The target is a RING-type domain-containing protein from Haplochromini, possibly a single domain of it.

Target sequence: MAAASALVSEDSLLCPVCLSVFTKPVSIPCGHNFCMNCITDYWSTLSVLQCPLCKETFYTRPLLRVNPVIKC

Starting nanobody, numbered sequentially along the chain rather than by an antibody scheme: DVQLVESGGGLVQAGGSLGLSCAASGTLSNILLMGWYRQAPGKQREMVATSETFRGTRYADSAKGRFTISRDNAKNTVYLQMNSLKPEDTAVYYCNYVTHRPPYRLLSYWGQGTQVTVSS

Predicted complex (target, then binder):
Amino acid sequence: MAAASALVSEDSLLCPVCLSVFTKPVSIPCGHNFCMNCITDYWSTLSVLQCPLCKETFYTRPLLRVNPVIKC
Amino acid sequence: DVQLVESGGGLVQAGGSLGLSCAASGTLSNILLMGWYRQAPGKQREMVATSETFRGTRYADSAKGRFTISRDNAKNTVYLQMNSLKPEDTAVYYCNYVTHRPPYRLLSYWGQGTQVTVSS
Repeated sequence: MAAASALVSEDSLLCPVCLSVFTKPVSIPCGHNFCMNCITDYWSTLSVLQCPLCKETFYTRPLLRVNPVIKC
Repeated sequence: DVQLVESGGGLVQAGGSLGLSCAASGTLSNILLMGWYRQAPGKQREMVATSETFRGTRYADSAKGRFTISRDNAKNTVYLQMNSLKPEDTAVYYCNYVTHRPPYRLLSYWGQGTQVTVSS
């Protein structure tokens, strides 16, 4: 039986969509964080506004502001 | 806890084919990447193929055209079909899963590897 190990990422910095350090990080109403371009591009391909991770659906397009509290 | 189990390795003649699989034992949510890496004796581990949930597949140059990654999300299983195998493909092949653990963490899981040996 193969065993696996997990590494906890640093308190950081990686967008779940692009798997790269956040660029212009934003929070959406469910509390999840993405690069502004990643979430904008994701929503451009869908008929509904939903979180890529938890699938919570939003009825109106959230106002996106870069969140400087999300540290690099 | 989660364990990754590779299978399908073995000895094959050059020009032959093998199919590898890797399944997670346990529940994983928010899988962002499933992938295959390999390590030949005396060399560094290298990427062979990855399937990213949001950005699709990538292949190492050495694998393009010969190898195909696929995944079954319902079973949390990733596959690597290897065709036209060459002796230089001889290595231990490892699967890798990357998951999101809120709020900002990514966790990387690795299997123990399966040996692939290609004889001439």

All structures here, and every judgment of whether a change helps or harms binding, come from computation rather than measurement.

The first mutant changes proline 102 to glutamate and leucine 107 to methionine, both in the binder's CDR3. Pro102 has no stable contact with the target, and Leu107 only grazes target Val8. Following these replacements, the binder is predicted to bind more strongly, and the mutant becomes the parent. Glu102 hydrogen-bonds to target His32, while Met107 just brushes target Glu10. The binder repositions, bringing its Tyr37 against target Leu7, its Val98 against target Val8, and its Pro103 backbone into a hydrogen bond with target Asn33. Glutamate offers a polar group that proline lacks, a plausible source of the gain, though neither replacement is tested alone.

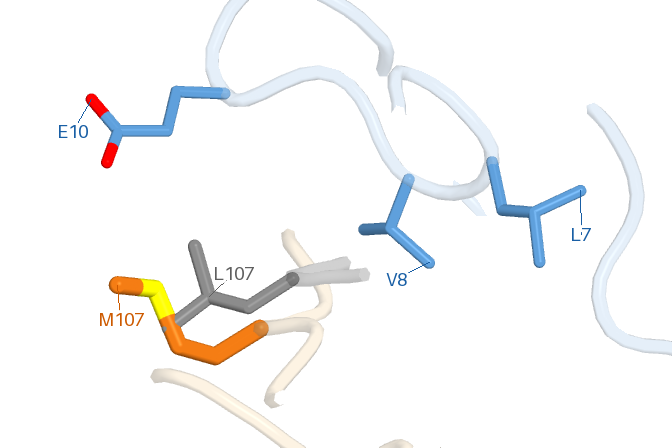
Leucine 107 to methionine beside target Leu7, Val8 and Glu10, with the old side chain gray, the new one orange and target residues blue. Dashes in these pictures mark polar contacts in a single prediction; only those that persist from model to model count as bonds in the text.

Next come leucine 33 to proline in CDR1 and phenylalanine 54 to tyrosine in CDR2. Leu33 rests on target Leu19, and Phe54 lies against target Val17, Tyr42 and Pro52. In this mutant, predicted binding is far weaker than in the parent, which is kept. No reliable pose emerges. Proline may distort the loop, or the added hydroxyl may suit a largely nonpolar patch poorly.

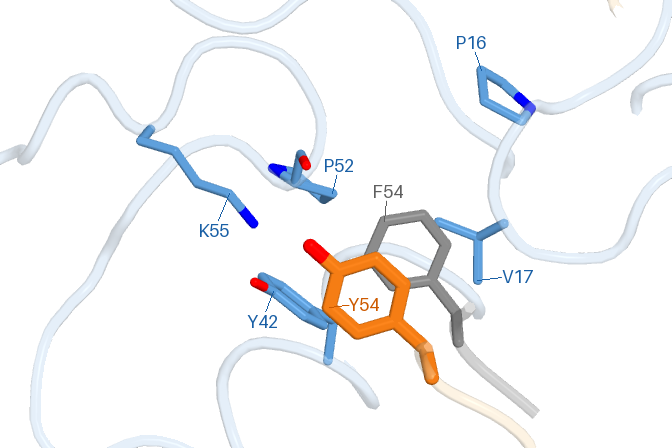
Phenylalanine 54 to tyrosine, overlaid on the parent's pose, with target Pro16, Val17, Tyr42, Pro52 and Lys55.

Another mutant takes glutamate 52 to glutamine in CDR2 and leucine 106 to valine in CDR3. Glu52 touches target Leu19, and Leu106 spans target Val8, Leu14 and Leu19. If both are introduced, binding is expected to improve greatly, so this mutant is the new parent. Gln52 stays on target Leu19, and Val106 keeps only target Leu14. The binder's Arg55 gives up its packing and hydrogen bond at target Cys18, and its His100 leaves target Pro16. These losses do not explain the gain. Removing a charge beside a leucine may help, as may a more compact residue at 106.

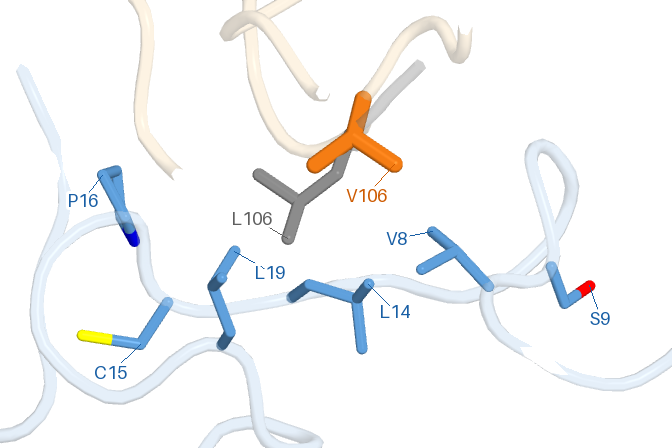
Leucine 106 to valine among target Val8, Ser9, Leu14, Cys15, Pro16 and Leu19.

Here leucine 33 to valine is examined with arginine 105 to phenylalanine in CDR3. The old residues sit on target Leu19 and Leu13, respectively. Modelled binding is sharply diminished, and the parent stands. Val33 still reaches target Leu19, but Phe105 lies on target Ser12. As the binder moves, it gains packing on target Pro16, Cys18 and Phe22, but loses its hold on Leu7 and Val8 and the hydrogen bond from its Arg101 to the target Glu10 backbone. A rigid ring may be a poor substitute for arginine near this acidic loop.

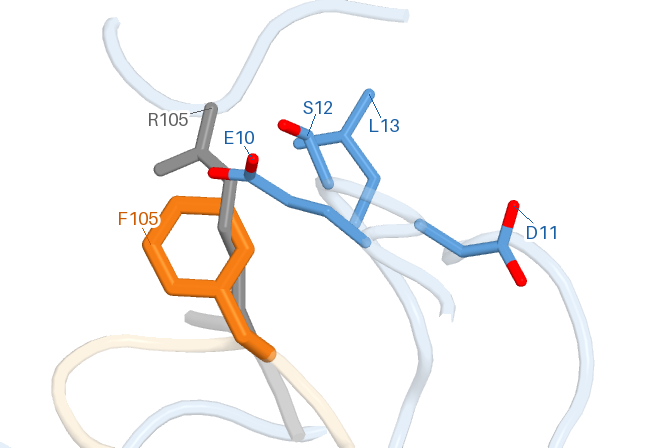
Arginine 105 to phenylalanine beside target Glu10, Asp11, Ser12 and Leu13.

Leucine 32 to glutamine in CDR1 is paired with tyrosine 104 to tryptophan in CDR3. Leu32 covers target Pro16 and Leu19. Tyr104 nestles against target Leu13, Asn33 and Ile70, and shares a backbone hydrogen bond with target Leu14. For this mutant, computed affinity falls steeply, and neither replacement is kept. The complex cannot be placed with confidence. Glutamine may match the nonpolar surface badly, and tryptophan may be too large for the tyrosine's site.

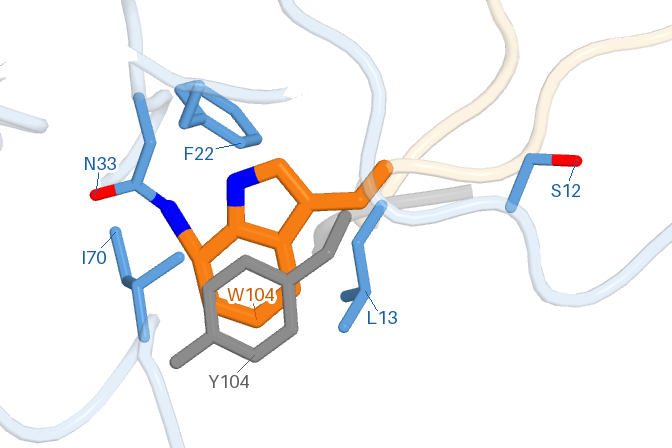
Tyrosine 104 to tryptophan with target Ser12, Leu13, Phe22, Asn33 and Ile70.

Leucine 32 to phenylalanine comes with proline 103 to leucine in CDR3. Leu32 contacts target Pro16 and Leu19, and the Pro103 backbone bonds to target Asn33. As for this pair, the binder is predicted to end up binding far worse, leaving the parent in place. Its position on the target is uncertain. Phenylalanine preserves nonpolar character but changes shape, and losing proline may loosen the turn that faces target Asn33.

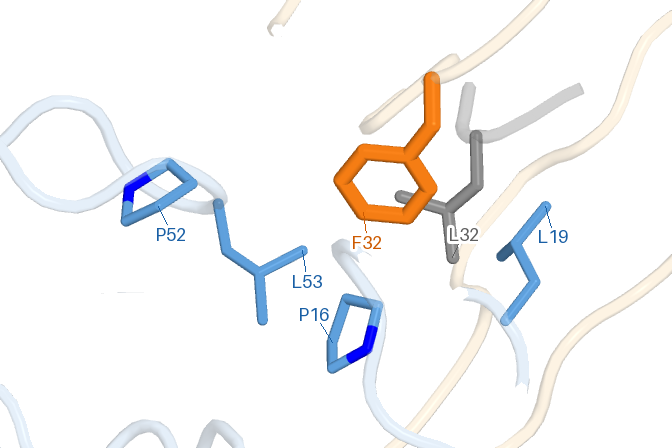
Leucine 32 to phenylalanine near target Pro16, Leu19, Pro52 and Leu53.

In CDR2, glutamine 52 to glutamate is combined with arginine 55 to glycine. Gln52 leans on target Leu19, while Arg55 only skims target Val17, Cys18 and Cys38. Following these replacements, the binder is expected to bind much more weakly, and both are dropped. Glu52 retains target Leu19, and Gly55 makes no lasting contact. In the altered pose, binder Tyr104 meets target Phe22 and the Val106 backbone bonds to target Asp11, but binder Arg101 and Ser108 lose their hydrogen bonds to target Glu10. The restored negative charge or a more flexible CDR2 could be responsible.

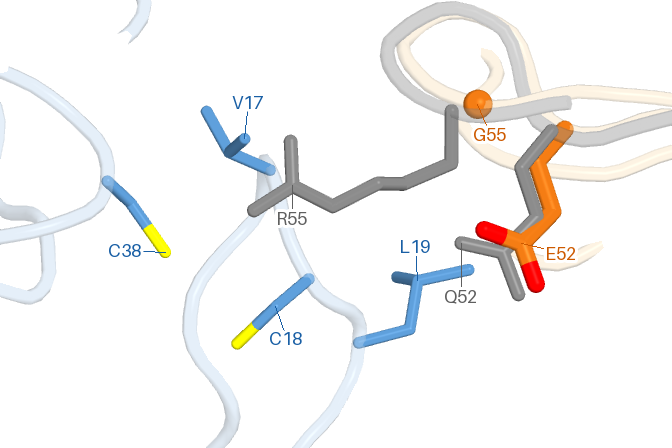
Glutamine 52 to glutamate and arginine 55 to glycine, with target Val17, Cys18, Leu19 and Cys38.

The next mutant carries leucine 32 to methionine and proline 103 to histidine, altering the residues that meet target Pro16 and Leu19 and target Asn33, respectively. In this mutant, the modelled association is far weaker than in the parent, which continues unchanged. There is no dependable pose to inspect. Methionine is a mild substitute for leucine, so suspicion falls on the lost proline, but the two effects cannot be separated.

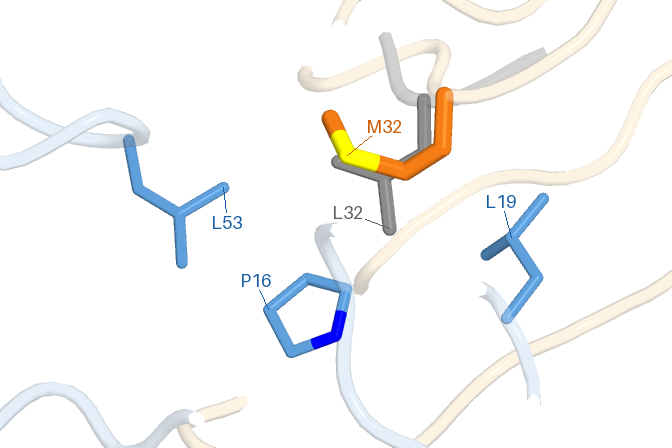
Leucine 32 to methionine beside target Pro16, Leu19 and Leu53.

Within CDR3, valine 98 to tryptophan accompanies arginine 105 to lysine. Val98 touches target Val8, and Arg105 lies along target Leu13. If these are introduced, binding is predicted to weaken greatly, so the parent is retained. Trp98 reaches target Leu7 and Leu19, and Lys105 forms a salt bridge with target Glu10. The binder moves, its Tyr37 leaves target Leu7, and its Arg101 and Ser108 stop bonding to target Glu10. The bulky ring may displace the binder, and the salt bridge apparently does not compensate.

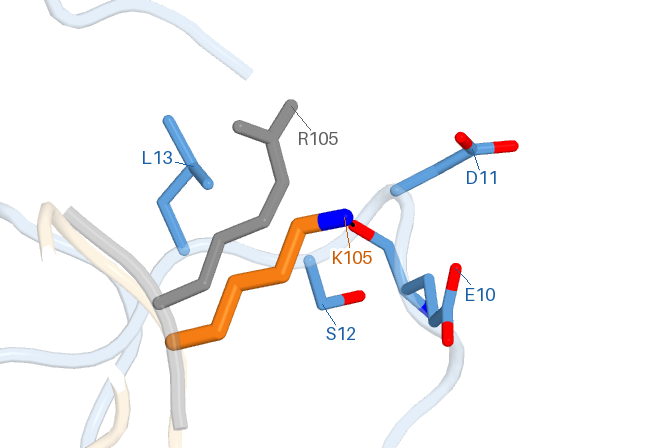
Arginine 105 to lysine with target Glu10, Asp11, Ser12 and Leu13.

Here asparagine 30 to tyrosine in CDR1 is examined with tyrosine 104 to aspartate. Asn30 touches target Leu53, and Tyr104 engages target Leu13, Leu14, Asn33 and Ile70. Computed binding is greatly diminished, and the mutant is set aside. Tyr30 keeps target Leu53 and adds hydrogen bonds to target Lys55 and the Pro52 backbone. Asp104 makes only a hydrogen bond to target Asn33. The repositioned binder picks up contacts at target Ala3, Ser9 and His32 but loses others at Leu7, Val8 and Glu10. Giving up the ring's broad packing at 104 probably outweighs the additions.

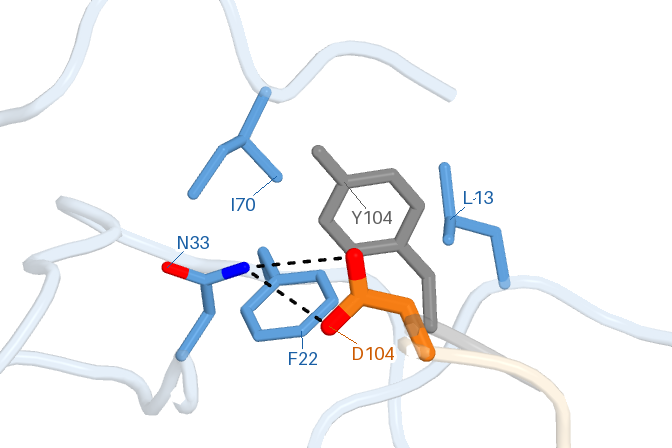
Tyrosine 104 to aspartate among target Leu13, Phe22, Asn33 and Ile70.

Arginine 55 to asparagine is tried with arginine 101 to threonine in CDR3. Arg55 lightly brushes target Val17, Cys18 and Cys38, and Arg101 bonds to the target Glu10 backbone. For this mutant, predicted affinity drops far below that of the parent, which stays. Asn55 hydrogen-bonds to the target Val17 backbone, while Thr101 has no consistent partner. The pose changes, with binder Arg105 trading target Leu13 for a salt bridge to Asp11, and packing on target Leu7 and Val8 disappears. Threonine is probably too short to stand in for Arg101.

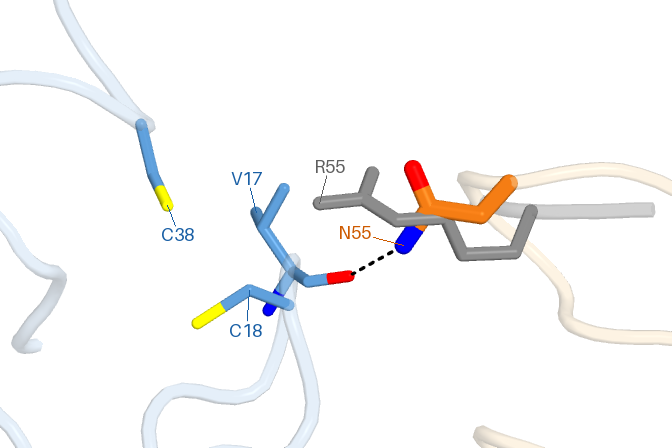
Arginine 55 to asparagine near target Val17, Cys18 and Cys38.

Asparagine 30 to aspartate joins arginine 105 to lysine, at positions resting on target Leu53 and Leu13, respectively. As for these replacements, the binder is expected to bind far worse, and the parent remains. Asp30 holds target Leu53, but Lys105 turns to target Glu10. Binder His100 gains target Pro16, while binder Arg101 loses its bond to target Glu10. That bond vanishes in both Lys105 mutants, suggesting that lysine disturbs the local arrangement. A new charge beside target Leu53 may also cost something.

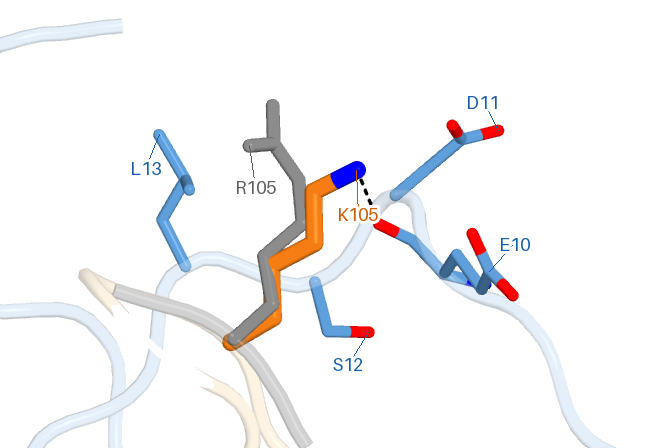
Arginine 105 to lysine beside target Glu10, Asp11, Ser12 and Leu13.

Glutamine 52 to glutamate is now paired with histidine 100 to tyrosine in CDR3. Gln52 contacts target Leu19, and His100 contacts target Leu53. Following this change, modelled binding is much weaker, and the parent is unchanged. Glu52 only grazes target Val17 and Leu19, while Tyr100 spreads over target Pro16, His32 and Leu53. Binder Arg55 regains target Cys18, but Asn30, Tyr37 and Val98 lose their packing as the binder shifts. The larger ring may push it out of register. Both returns to Glu52 fare badly, consistent with a preference for the neutral amide.

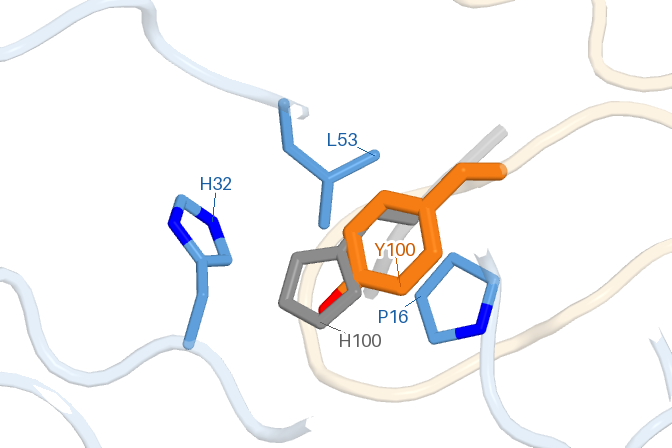
Histidine 100 to tyrosine with target Pro16, His32 and Leu53.

In CDR1, asparagine 30 to lysine comes with leucine 32 to histidine. Asn30 meets target Leu53, and Leu32 meets target Pro16 and Leu19. In this mutant, predicted binding is far weaker than in the parent, so neither replacement goes forward. No trustworthy pose is found. Every mutant replacing Leu32 shares that result, which suggests that leucine's particular shape matters, although each carries a second replacement.

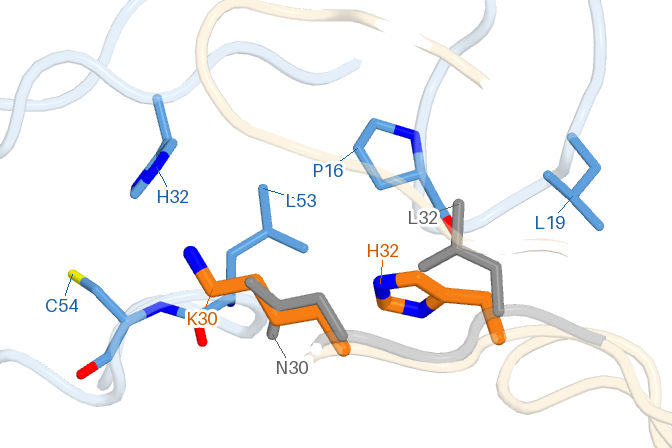
Leucine 32 to histidine and asparagine 30 to lysine, overlaid on the parent's pose, with target Pro16, Leu19, His32, Leu53 and Cys54.

Leucine 33 to phenylalanine is combined with serine 108 to tyrosine in CDR3. Leu33 sits on target Leu19, and Ser108 makes a backbone hydrogen bond with target Glu10. If both are introduced, binding is expected to weaken sharply, and the parent is kept. Phe33 stays on target Leu19. Tyr108 lies across target Ser9, Glu10 and Asp11, hydrogen-bonding to Ser9 and Asp11. Binder Tyr104 and Arg105 also gain contacts, but packing on target Leu7 and Val8 is lost along with binder Arg101's hydrogen bond. The added bulk seems to force a less favorable pose.

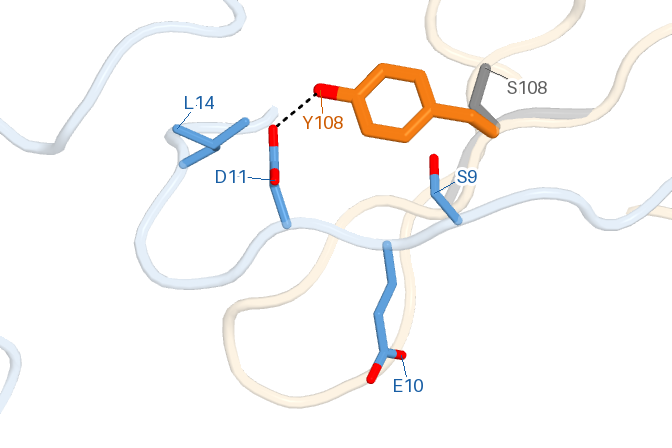
Serine 108 to tyrosine, with the parent overlaid on the mutant's pose, beside target Ser9, Glu10, Asp11 and Leu14.

Here phenylalanine 54 to isoleucine is examined with valine 106 to serine. Phe54 covers target Val17, Tyr42 and Pro52, and Val106 rests on target Leu14. Computed binding is greatly diminished, and the parent stands. Ile54 keeps the same partners and adds target Pro16. Ser106 still touches target Leu14 and forms a backbone hydrogen bond with target Ser12. The binder shifts, its Arg101 pairing with target Asp11, while its Asn30, Tyr37 and Val98 lose their packing. Isoleucine lacks the flat aromatic face and serine offers little nonpolar surface, so either could loosen the fit.

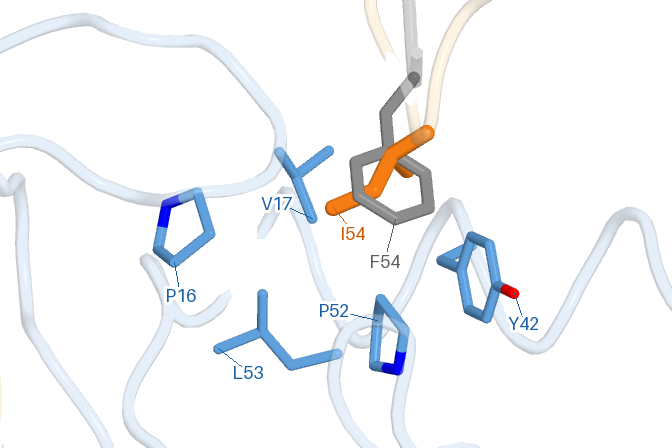
Phenylalanine 54 to isoleucine among target Pro16, Val17, Tyr42, Pro52 and Leu53.

Valine 98 to isoleucine is paired with arginine 101 to proline. Val98 contacts target Val8, and Arg101 bonds to the target Glu10 backbone. For this mutant, predicted affinity falls steeply, and it is not adopted. Ile98 moves to target Leu19, and Pro101 finds no steady partner. In the new pose, binder His100 gains target Pro16, but binder Tyr37, Glu102 and Tyr104 lose target Leu7, His32 and Leu13, respectively. Like threonine, proline cannot supply arginine's long-reaching hydrogen bond, and it may also reshape CDR3.

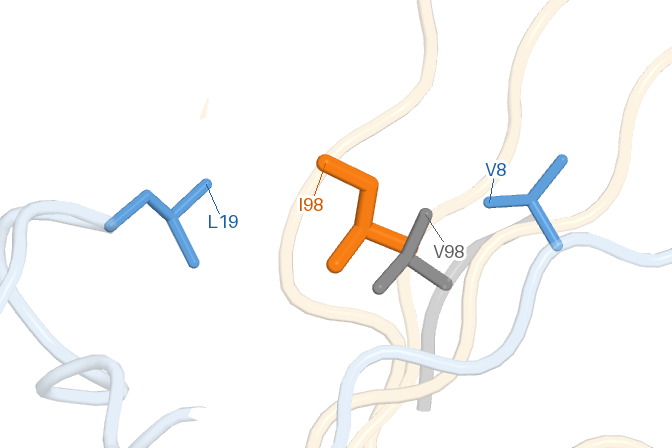
Valine 98 to isoleucine with target Val8 and Leu19.

The best design overall is the third mutant, which carries Gln52, Glu102, Val106 and Met107. It is predicted to bind far better than the starting nanobody, with a confidently modelled interface.

Its sequence: DVQLVESGGGLVQAGGSLGLSCAASGTLSNILLMGWYRQAPGKQREMVATSQTFRGTRYADSAKGRFTISRDNAKNTVYLQMNSLKPEDTAVYYCNYVTHREPYRVMSYWGQGTQVTVSS

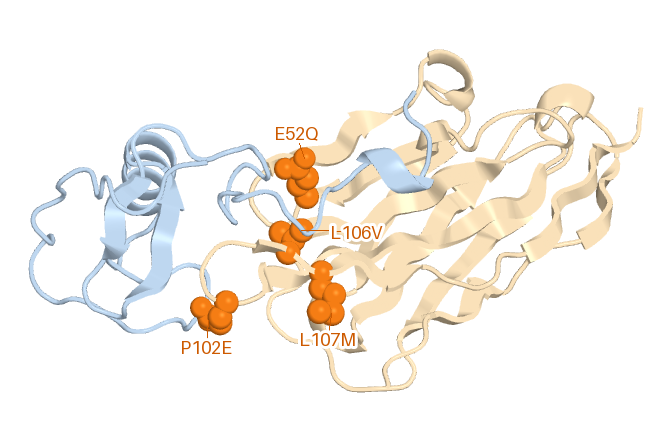
The whole final complex, with the target pale blue, the binder pale orange and side chains that differ from the start as orange spheres.

The predictions favor a binder that covers this target's nonpolar patches with closely fitting side chains, though paired replacements make each individual preference an inference. Around target Pro16 and Leu19, they favor leucines at binder positions 32 and 33 and neutral glutamine at 52. Binder Phe54 supplies an aromatic face for target Val17, Tyr42 and Pro52, while uncharged Asn30 and modestly sized His100 meet target Leu53. Compact valines at 98 and 106 suit target Val8 and Leu14, and framework Tyr37 and Trp110 hold target Leu7.

CDR3 carries much of the rest. The favored arrangement has Arg101 and Ser108 bonding to target Glu10, Glu102 to target His32, and the Pro103 backbone to target Asn33. Tyr104 packs among target Leu13, Asn33 and Ile70 and pairs its backbone with Leu14, while Arg105 lies on target Leu13.

The predictions argue against replacing binder Leu32, Pro103, Tyr104 or either CDR3 arginine, placing negative charge at 30 or 52, and adding bulk at 33, 98, 100 or 108. New hydrogen bonds and salt bridges are no sign of better predicted binding when they come at the cost of the packing on target Leu7 and Val8 or the bond to the target Glu10 backbone.